Side-chain swaps in a minibinder against a LysR substrate-binding domain-containing protein

A proline in a proline-rich loop is the most distinctive residue of this site, and the starting binder surrounds it with a tryptophan, a tyrosine and methionines. The loop belongs to the target, a LysR substrate-binding domain-containing protein, and the design is a helical minibinder of 73 residues. Every structure and binding effect here is computed rather than measured.

Target sequence: MRWEASVFSLQRLALLDELDRRGTLAAVAQALSFAPSTVSEQLAQLEREAGVRLLEPVGRGVRLTADAHLLLGHARVAMAELETAESELAAARDRVAGVLRVATFQTVALSVLPAVLTDLAERHPDLRVDVAQREAGGATSGLHGGDFDVVLGEEYPGRPVPPNARFHRVDLRGDRLRLATPAVGPWSDATTLEALAAAAWALDPVGTAPGDWGRDLCRTAGFEPRVRFDGVDLITHVHLVRTGHAVTVLPDLLGAENTAGVRLRDLPGRPERTLFTLTRASRAGHPAILAFRDALAAAIRGERS

Starting binder: GFLTEEEREAQVKQSADWWLKNFGKLDYPPEEFDRLFEKMLGYMSPENRAIFSEEDLEEIRKRLWEELKRRRR

The predicted pose of the binder on its target:
Amino acid sequence: MRWEASVFSLQRLALLDELDRRGTLAAVAQALSFAPSTVSEQLAQLEREAGVRLLEPVGRGVRLTADAHLLLGHARVAMAELETAESELAAARDRVAGVLRVATFQTVALSVLPAVLTDLAERHPDLRVDVAQREAGGATSGLHGGDFDVVLGEEYPGRPVPPNARFHRVDLRGDRLRLATPAVGPWSDATTLEALAAAAWALDPVGTAPGDWGRDLCRTAGFEPRVRFDGVDLITHVHLVRTGHAVTVLPDLLGAENTAGVRLRDLPGRPERTLFTLTRASRAGHPAILAFRDALAAAIRGERS
Amino acid sequence: GFLTEEEREAQVKQSADWWLKNFGKLDYPPEEFDRLFEKMLGYMSPENRAIFSEEDLEEIRKRLWEELKRRRR
């Protein structure tokens, strides 16, 4: 049996993948620095090659048809296999080079990431590391879709993250979570969570792992927290605590410099979050990924609590 | 479904390992198993859950039940 020449361009399949992820032709064009007409022309060519409609109008935009999702499912498998092959070829040459795109969150960025970047720049000068700060949802979507090669994650007690076989997870270590109060004022001497039932709380939003964990902590102690400050920026939470306007919980990785002027106390059971990295399983053996994970593990071991 | 057969098999084995670690035992009545399976899915972010079609999730549910039974003594 003779294999016929492929009727699908990987480049055009990648554009379909981008459209599924980004939602609009304009967003795809902007992300890839293409004219919008180029993106629509390439996808129209893909439809002709497939012999089926892949896009259908929805208002002023488009969405993928069922046939497009069928095609894309197979295309993603093929692209993952090629990515695995590239990773194996890179590993055979033991070459640490190229661009590694990392999604991180604030506490890692403020603490260990600078040491990682310094280490990699010294040991692997041909490797460029591009860093973006993202919330967990955007980071995971970007890992799946190829915007990121490595994602930093966190797992909170009582909220374990189930496995996903398309990703490869490596745990780094536990990171202590502690009660944070102002140094002076009515809340500064509280030694129990119950004593803070009437306090103003600064917590991450409902639906985030840290925000939901913090609320569960209070509910287990017998009260609903009065959340006056609802946001994702821990440095803002620290500032509100430092100035006497809130209490919160903070991870130790944030570091003494970033928590100066805040009183930290152990919580019952001395809870820890687990820090971890995710990659696509197809890149887990890639030398750039291994180098980054090794540098990160070393930086975390060197971190002062 | 969105998963290959190999990916589904790996997902079932990883989920069974996760189950033992986080729920602590392998032997449940069917109704309790279904409740805990939904609880496991509830820990997934919407973005993570979207990687699985409903057909994938139903197949994983069936195979996970059998895998937990297989691991019992």

That proline is target P162, in the loop running from G158 to R166. Binder helices 1 and 2 lie along this loop, while helix 3 also reaches the target's G137 and the short helix that follows it. Each mutant is made from the best design so far and compared with it, beginning with the starting binder.

Mutant 1. For the E47H variant, the predicted binding affinity holds steady. Binder E47, in helix 3, rests against target G137. Histidine keeps that contact and also reaches target S141, while binder F2 settles against target H69. The added contacts bring no clear benefit, and the starting design stays.

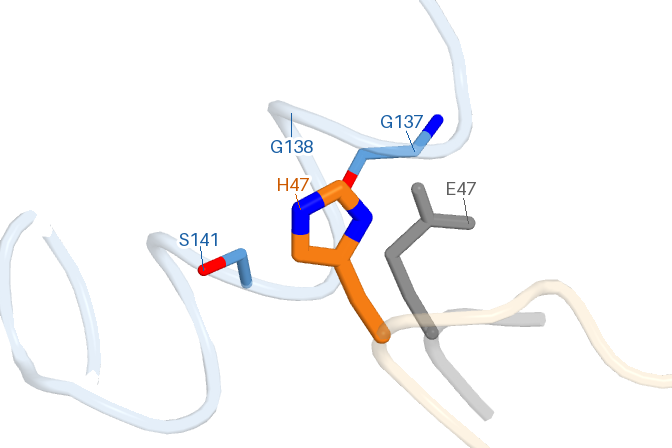
E47H beside target G137, G138 and S141, with the old side chain in gray, the new one in orange and the target's residues in blue. Dashes in these pictures mark polar contacts in a single prediction; the text counts only contacts that most of the models share.

Mutant 2. With N48S, this binder is predicted to grip the target about as well as before. Binder N48, also in helix 3, hydrogen-bonds to target N164, and the smaller serine hydroxyl finds the same partner. Either short polar side chain seems able to do this job. The swap is not carried forward.

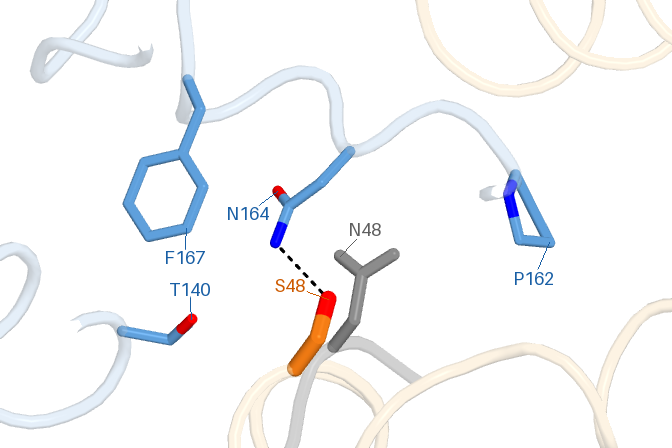
N48S with target T140, P162, N164 and F167.

Mutant 3. The Q11L variant's modelled engagement with the target fades sharply. Binder Q11, in helix 1, hydrogen-bonds to the backbone of target P163 and A165 and lies against A165. Leucine has no polar group to offer that backbone, which probably explains the loss, although the mutant cannot be placed reliably on the target. Q11 stays.

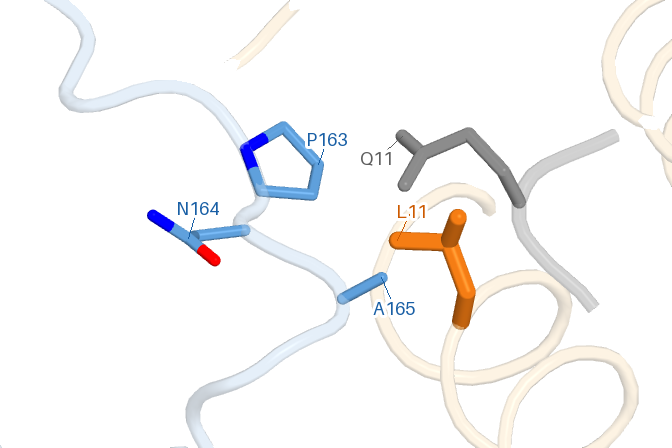
Q11L beside target P163, N164 and A165.

Mutant 4. If we introduce S15E, the prediction is much looser binding. Binder S15, in helix 1, only grazes target P163, and the mutant has no dependable bound arrangement, so the contacts do not explain a loss this large. One possibility is that a long, charged side chain cannot fit where serine sits close to the loop. Serine is retained.

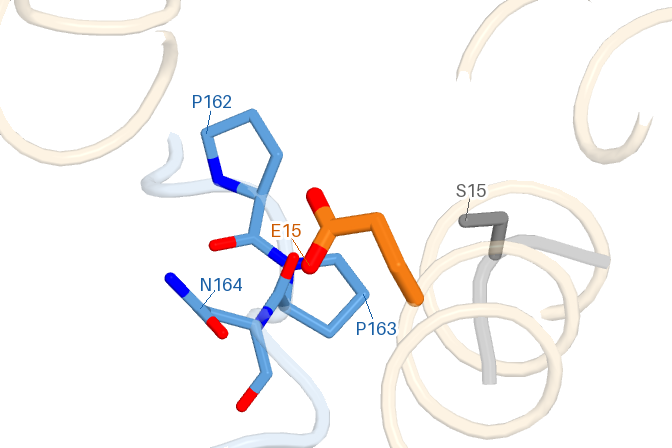
S15E laid onto the earlier design's pose, near target P162, P163 and N164.

Mutant 5. For the Q11V variant, the computed affinity declines steeply. Valine is short, branched and nonpolar, so it cannot replace glutamine's hydrogen bonds to the backbone of target P163 and A165. As with leucine, the binder's placement becomes uncertain. Similar losses from nonpolar residues of different sizes point to the missing amide as the cause, and the swap is dropped.

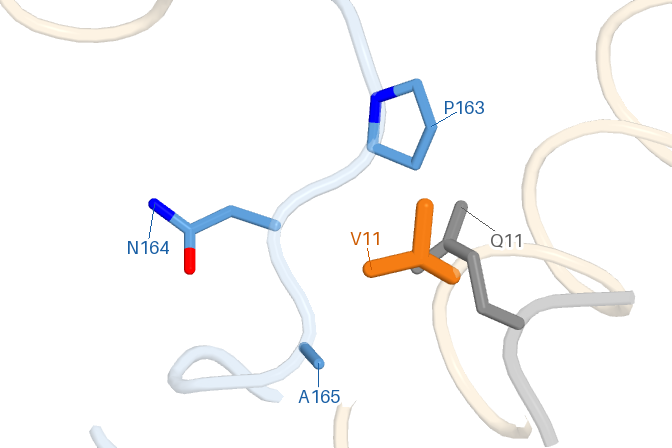
Q11V beside target P163, N164 and A165.

Mutant 6. With Q14N, the binder's expected grip on the target is about the same. Binder Q14, in helix 1, leans on target P163, and asparagine still does so despite being a carbon shorter. Binder F2 meets target H69, as it does with E47H and N48S, again without evident gain. The starting binder remains the best design so far.

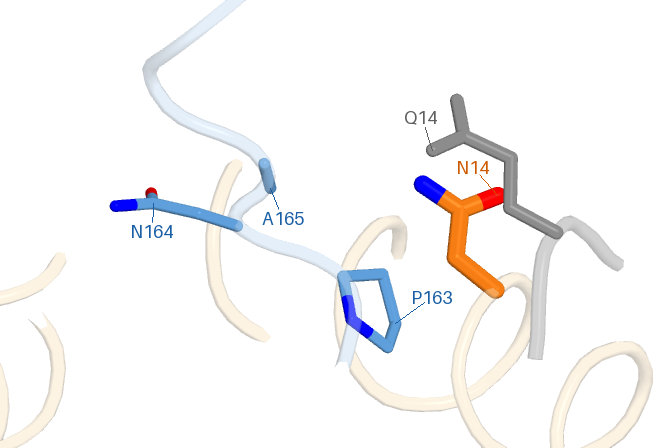
Q14N with target P163, N164 and A165.

Mutant 7. The E47L variant's engagement with the target likely fades, according to the prediction. Glutamate lies against target G137, but the leucine mutant's position is too uncertain to read new contacts from it. Since histidine is tolerated here, losing the negative charge is unlikely to be the whole reason. This glycine-rich turn, with its exposed backbone, may prefer a polar neighbour. Leucine is not kept.

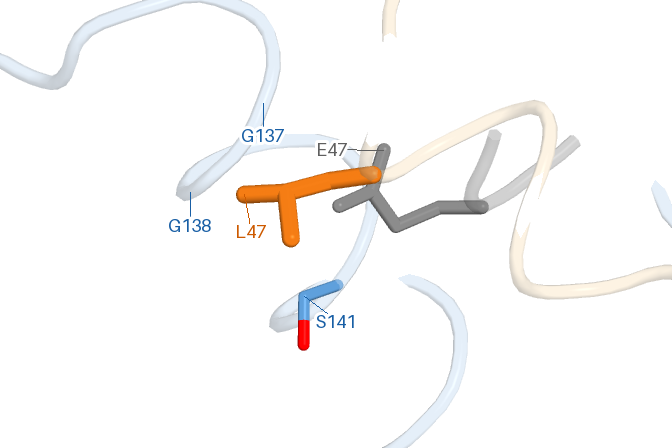
E47L near target G137, G138 and S141.

Mutant 8. If we introduce Y43L, we can expect looser binding. The ring of binder Y43, in helix 2, spans target P160 and P162, whereas leucine reaches only P162. Flat aromatic faces stack well against proline rings, so the loss plausibly comes from covering less of the loop. Tyrosine stays.

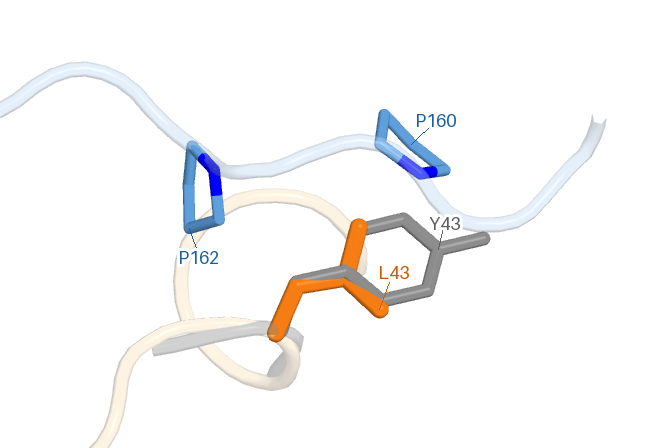
Y43L at target P160 and P162, with the old binder laid onto the new pose.

Mutant 9. For the N48Q variant, the predicted affinity declines. The hydrogen bond from binder N48 to target N164 disappears, and glutamine merely brushes target P162, P163 and N164. Glutamine carries the same amide as asparagine, and the smaller serine keeps the bond, so the extra length probably puts the polar group out of position. N48 is retained.

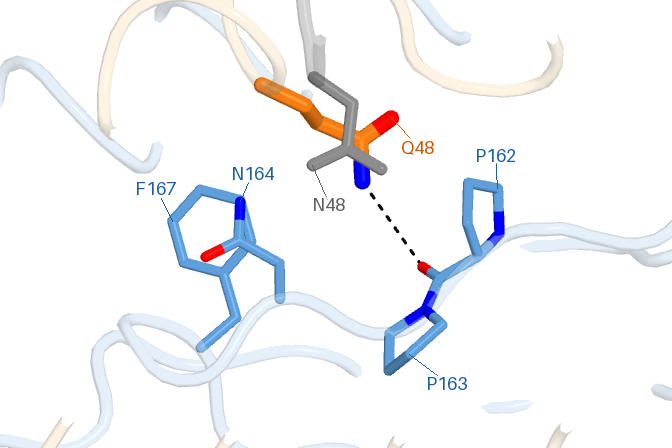
N48Q among target P162, P163, N164 and F167.

Mutant 10. With E47D, this binder is predicted to grip the target better. Aspartate keeps glutamate's contact with target G137, and it also fits against target T140 and S141 and hydrogen-bonds to their backbone. Binder N48 gains a contact with T140 as well. T140 and S141 lie in the first turn of a target helix, where backbone NH groups lack helical partners and welcome a negative charge. The shorter side chain appears to place its carboxylate where it can cap that helix, making bonds not seen with glutamate or histidine and impossible for leucine's side chain. E47D is carried forward in the best design so far.

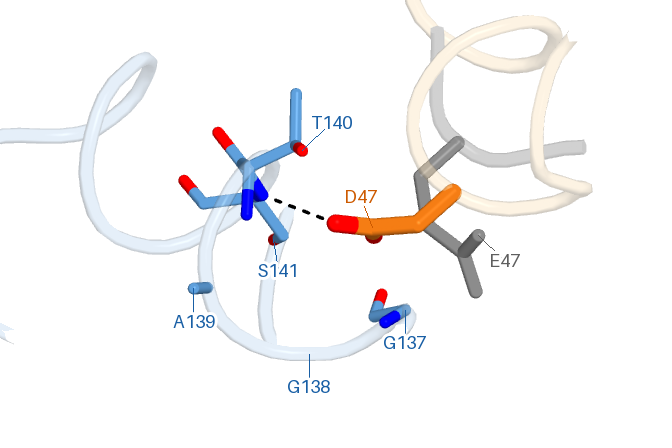
E47D with target G137, G138, A139, T140 and S141.

Mutant 11. The M44K variant's computed engagement with the target falls far below that of the E47D design. Binder M44, in the loop after helix 2, sits against target P162, alongside binder W18, M40 and Y43. The lysine mutant yields no trustworthy complex. Lysine is similarly long and flexible, so the likely trouble is burying its charge in this nonpolar cluster. Methionine stays.

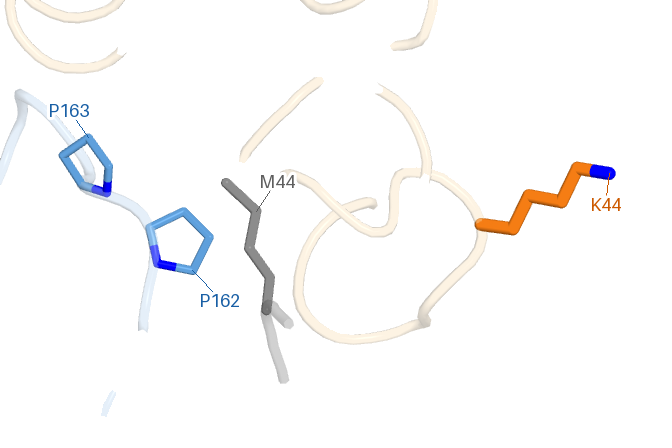
M44K laid onto the earlier design's pose, beside target P162 and P163.

Mutant 12. If we introduce F2Q, the modelled binding is far looser. Binder F2, in the N-terminal loop, hydrogen-bonds through its backbone to target R166, and the mutant's placement is unresolved. Glutamine has the same backbone, so that bond alone does not account for the result. The phenyl ring may help seat the end of the chain, and it is retained.

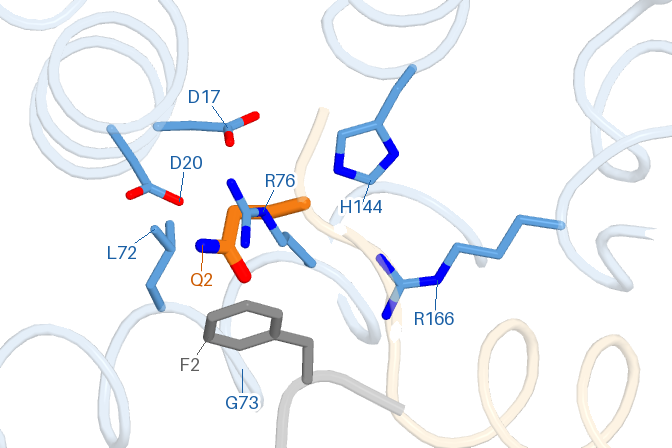
F2Q laid onto the earlier design's pose, with target residues including D20, G73, R76 and R166.

Mutant 13. For the I51L variant, the predicted affinity improves greatly. In the best design so far, binder I51 in helix 3 touches target H144 and F167. Leucine keeps these, extends to target T140 and S141, and hydrogen-bonds through its own backbone to target R166. Nearby, binder S45 now meets target G137 and bonds to its backbone, and binder D47 adds a bond to the backbone of target A139. In exchange, target R166 loses its salt bridge with binder E7 and its bond to the backbone of binder F2. Leucine branches farther from the main chain than isoleucine and generally suits helices better, which may let helix 3 nestle more closely. I51L joins E47D in the best design so far.

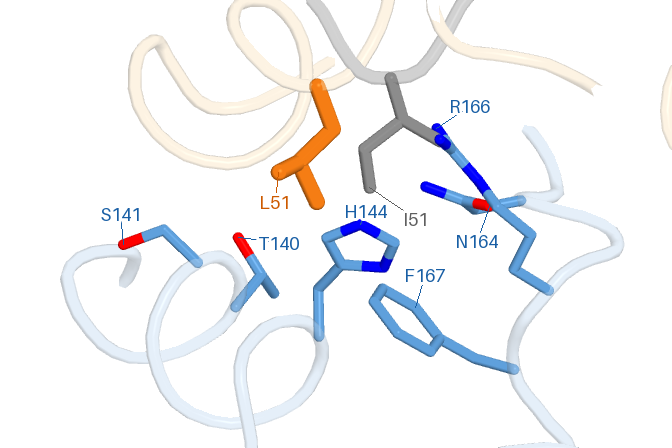
I51L among target T140, S141, H144, N164, R166 and F167.

Mutant 14. With N22M, the binder's computed grip is far worse than that of the E47D and I51L design. Binder N22, in helix 1, touches target P160. Methionine does too, but the binder shifts on the target. Binder Q11 loses its bond to the backbone of target P163, and binder L3 and Q14 part from target R166 and A165, respectively. Binder F2 gains a contact with target G73, and F2 and E7 recover their links to R166, without making up the difference. The longer side chain may be levering helix 1 out of place. N22 stays.

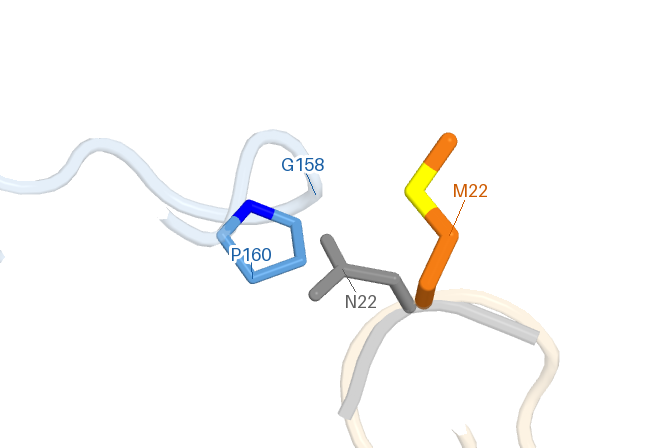
N22M near target G158 and P160, with the old binder laid onto the new pose.

Mutant 15. The Q11L variant, now made with E47D and I51L in place, is predicted to engage the target far more weakly. Leucine again removes the amide that bonds to the backbone of target P163 and A165, and again no reliable bound structure emerges. The gains in helix 3 apparently cannot stand in for this anchor in helix 1, so glutamine is kept.

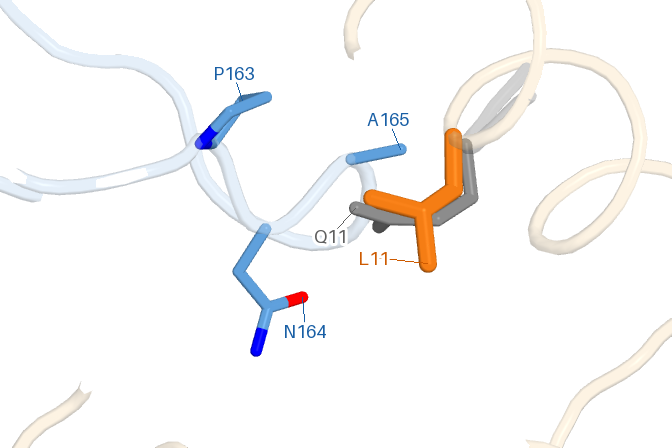
Q11L laid onto the earlier design's pose, beside target P163, N164 and A165.

Mutant 16. If we introduce M44R, much looser binding is predicted. Methionine rests on target P162, whereas the arginine mutant cannot be positioned with any certainty. Arginine is bulky and, like lysine, positively charged, which supports the inference that the pocket around this proline accommodates such a charge poorly. The swap is discarded.

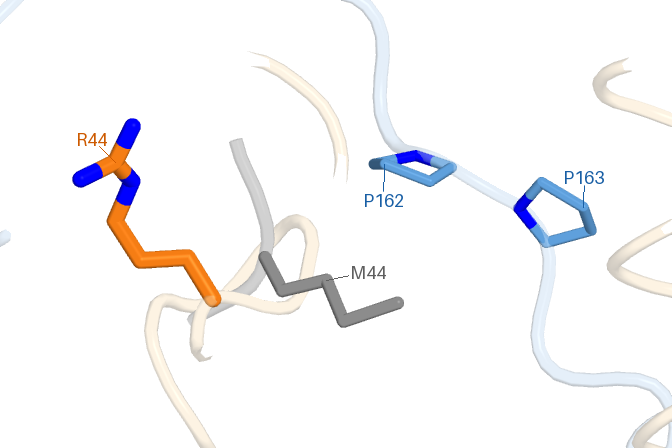
M44R laid onto the earlier design's pose, beside target P162 and P163.

The best design overall is mutant 13, which carries E47D and I51L. It is predicted to bind far better than the starting binder, and its interface is modelled with confidence.

Final binder: GFLTEEEREAQVKQSADWWLKNFGKLDYPPEEFDRLFEKMLGYMSPDNRALFSEEDLEEIRKRLWEELKRRRR

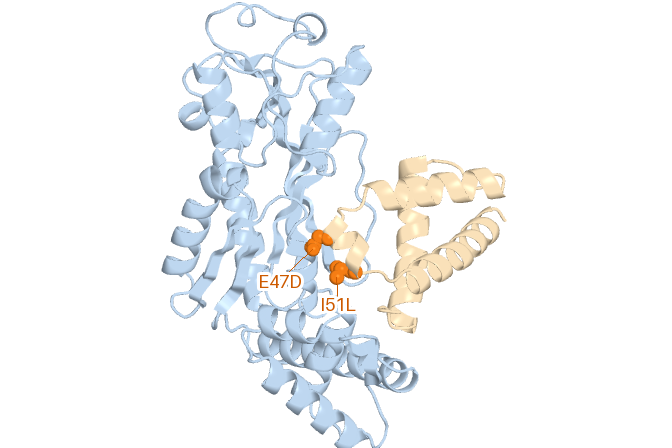
The whole final complex, with the target in pale blue, the binder in pale orange and the side chains changed by E47D and I51L as orange spheres.

At the target's proline-rich loop, the predictions favor an aromatic and nonpolar cradle. Binder W18 lies along target P160 to P163 and bonds to the backbone of V161, while binder M40, Y43 and M44 close around P162. W18 and M40 are never swapped, so their roles are inferred from contacts alone. Position 43 does better with tyrosine than leucine, and position 44 with methionine than a positive charge. Polar anchors complete the hold on the loop: glutamine at binder position 11 for the backbone of target P163 and A165, and a short asparagine or serine at 48 for target N164. Binder position 14 accepts either glutamine or asparagine.

At the neighbouring target helix, the predictions favor aspartate at binder position 47 to cap A139 to S141, and leucine at 51 to fit against target T140, S141, H144 and F167. The binder swaps to avoid, by the same predictions, are nonpolar residues at 11, leucine at 43 or 47, lysine or arginine at 44, glutamine in place of the ring at 2, and the longer side chains introduced by S15E, N22M and N48Q.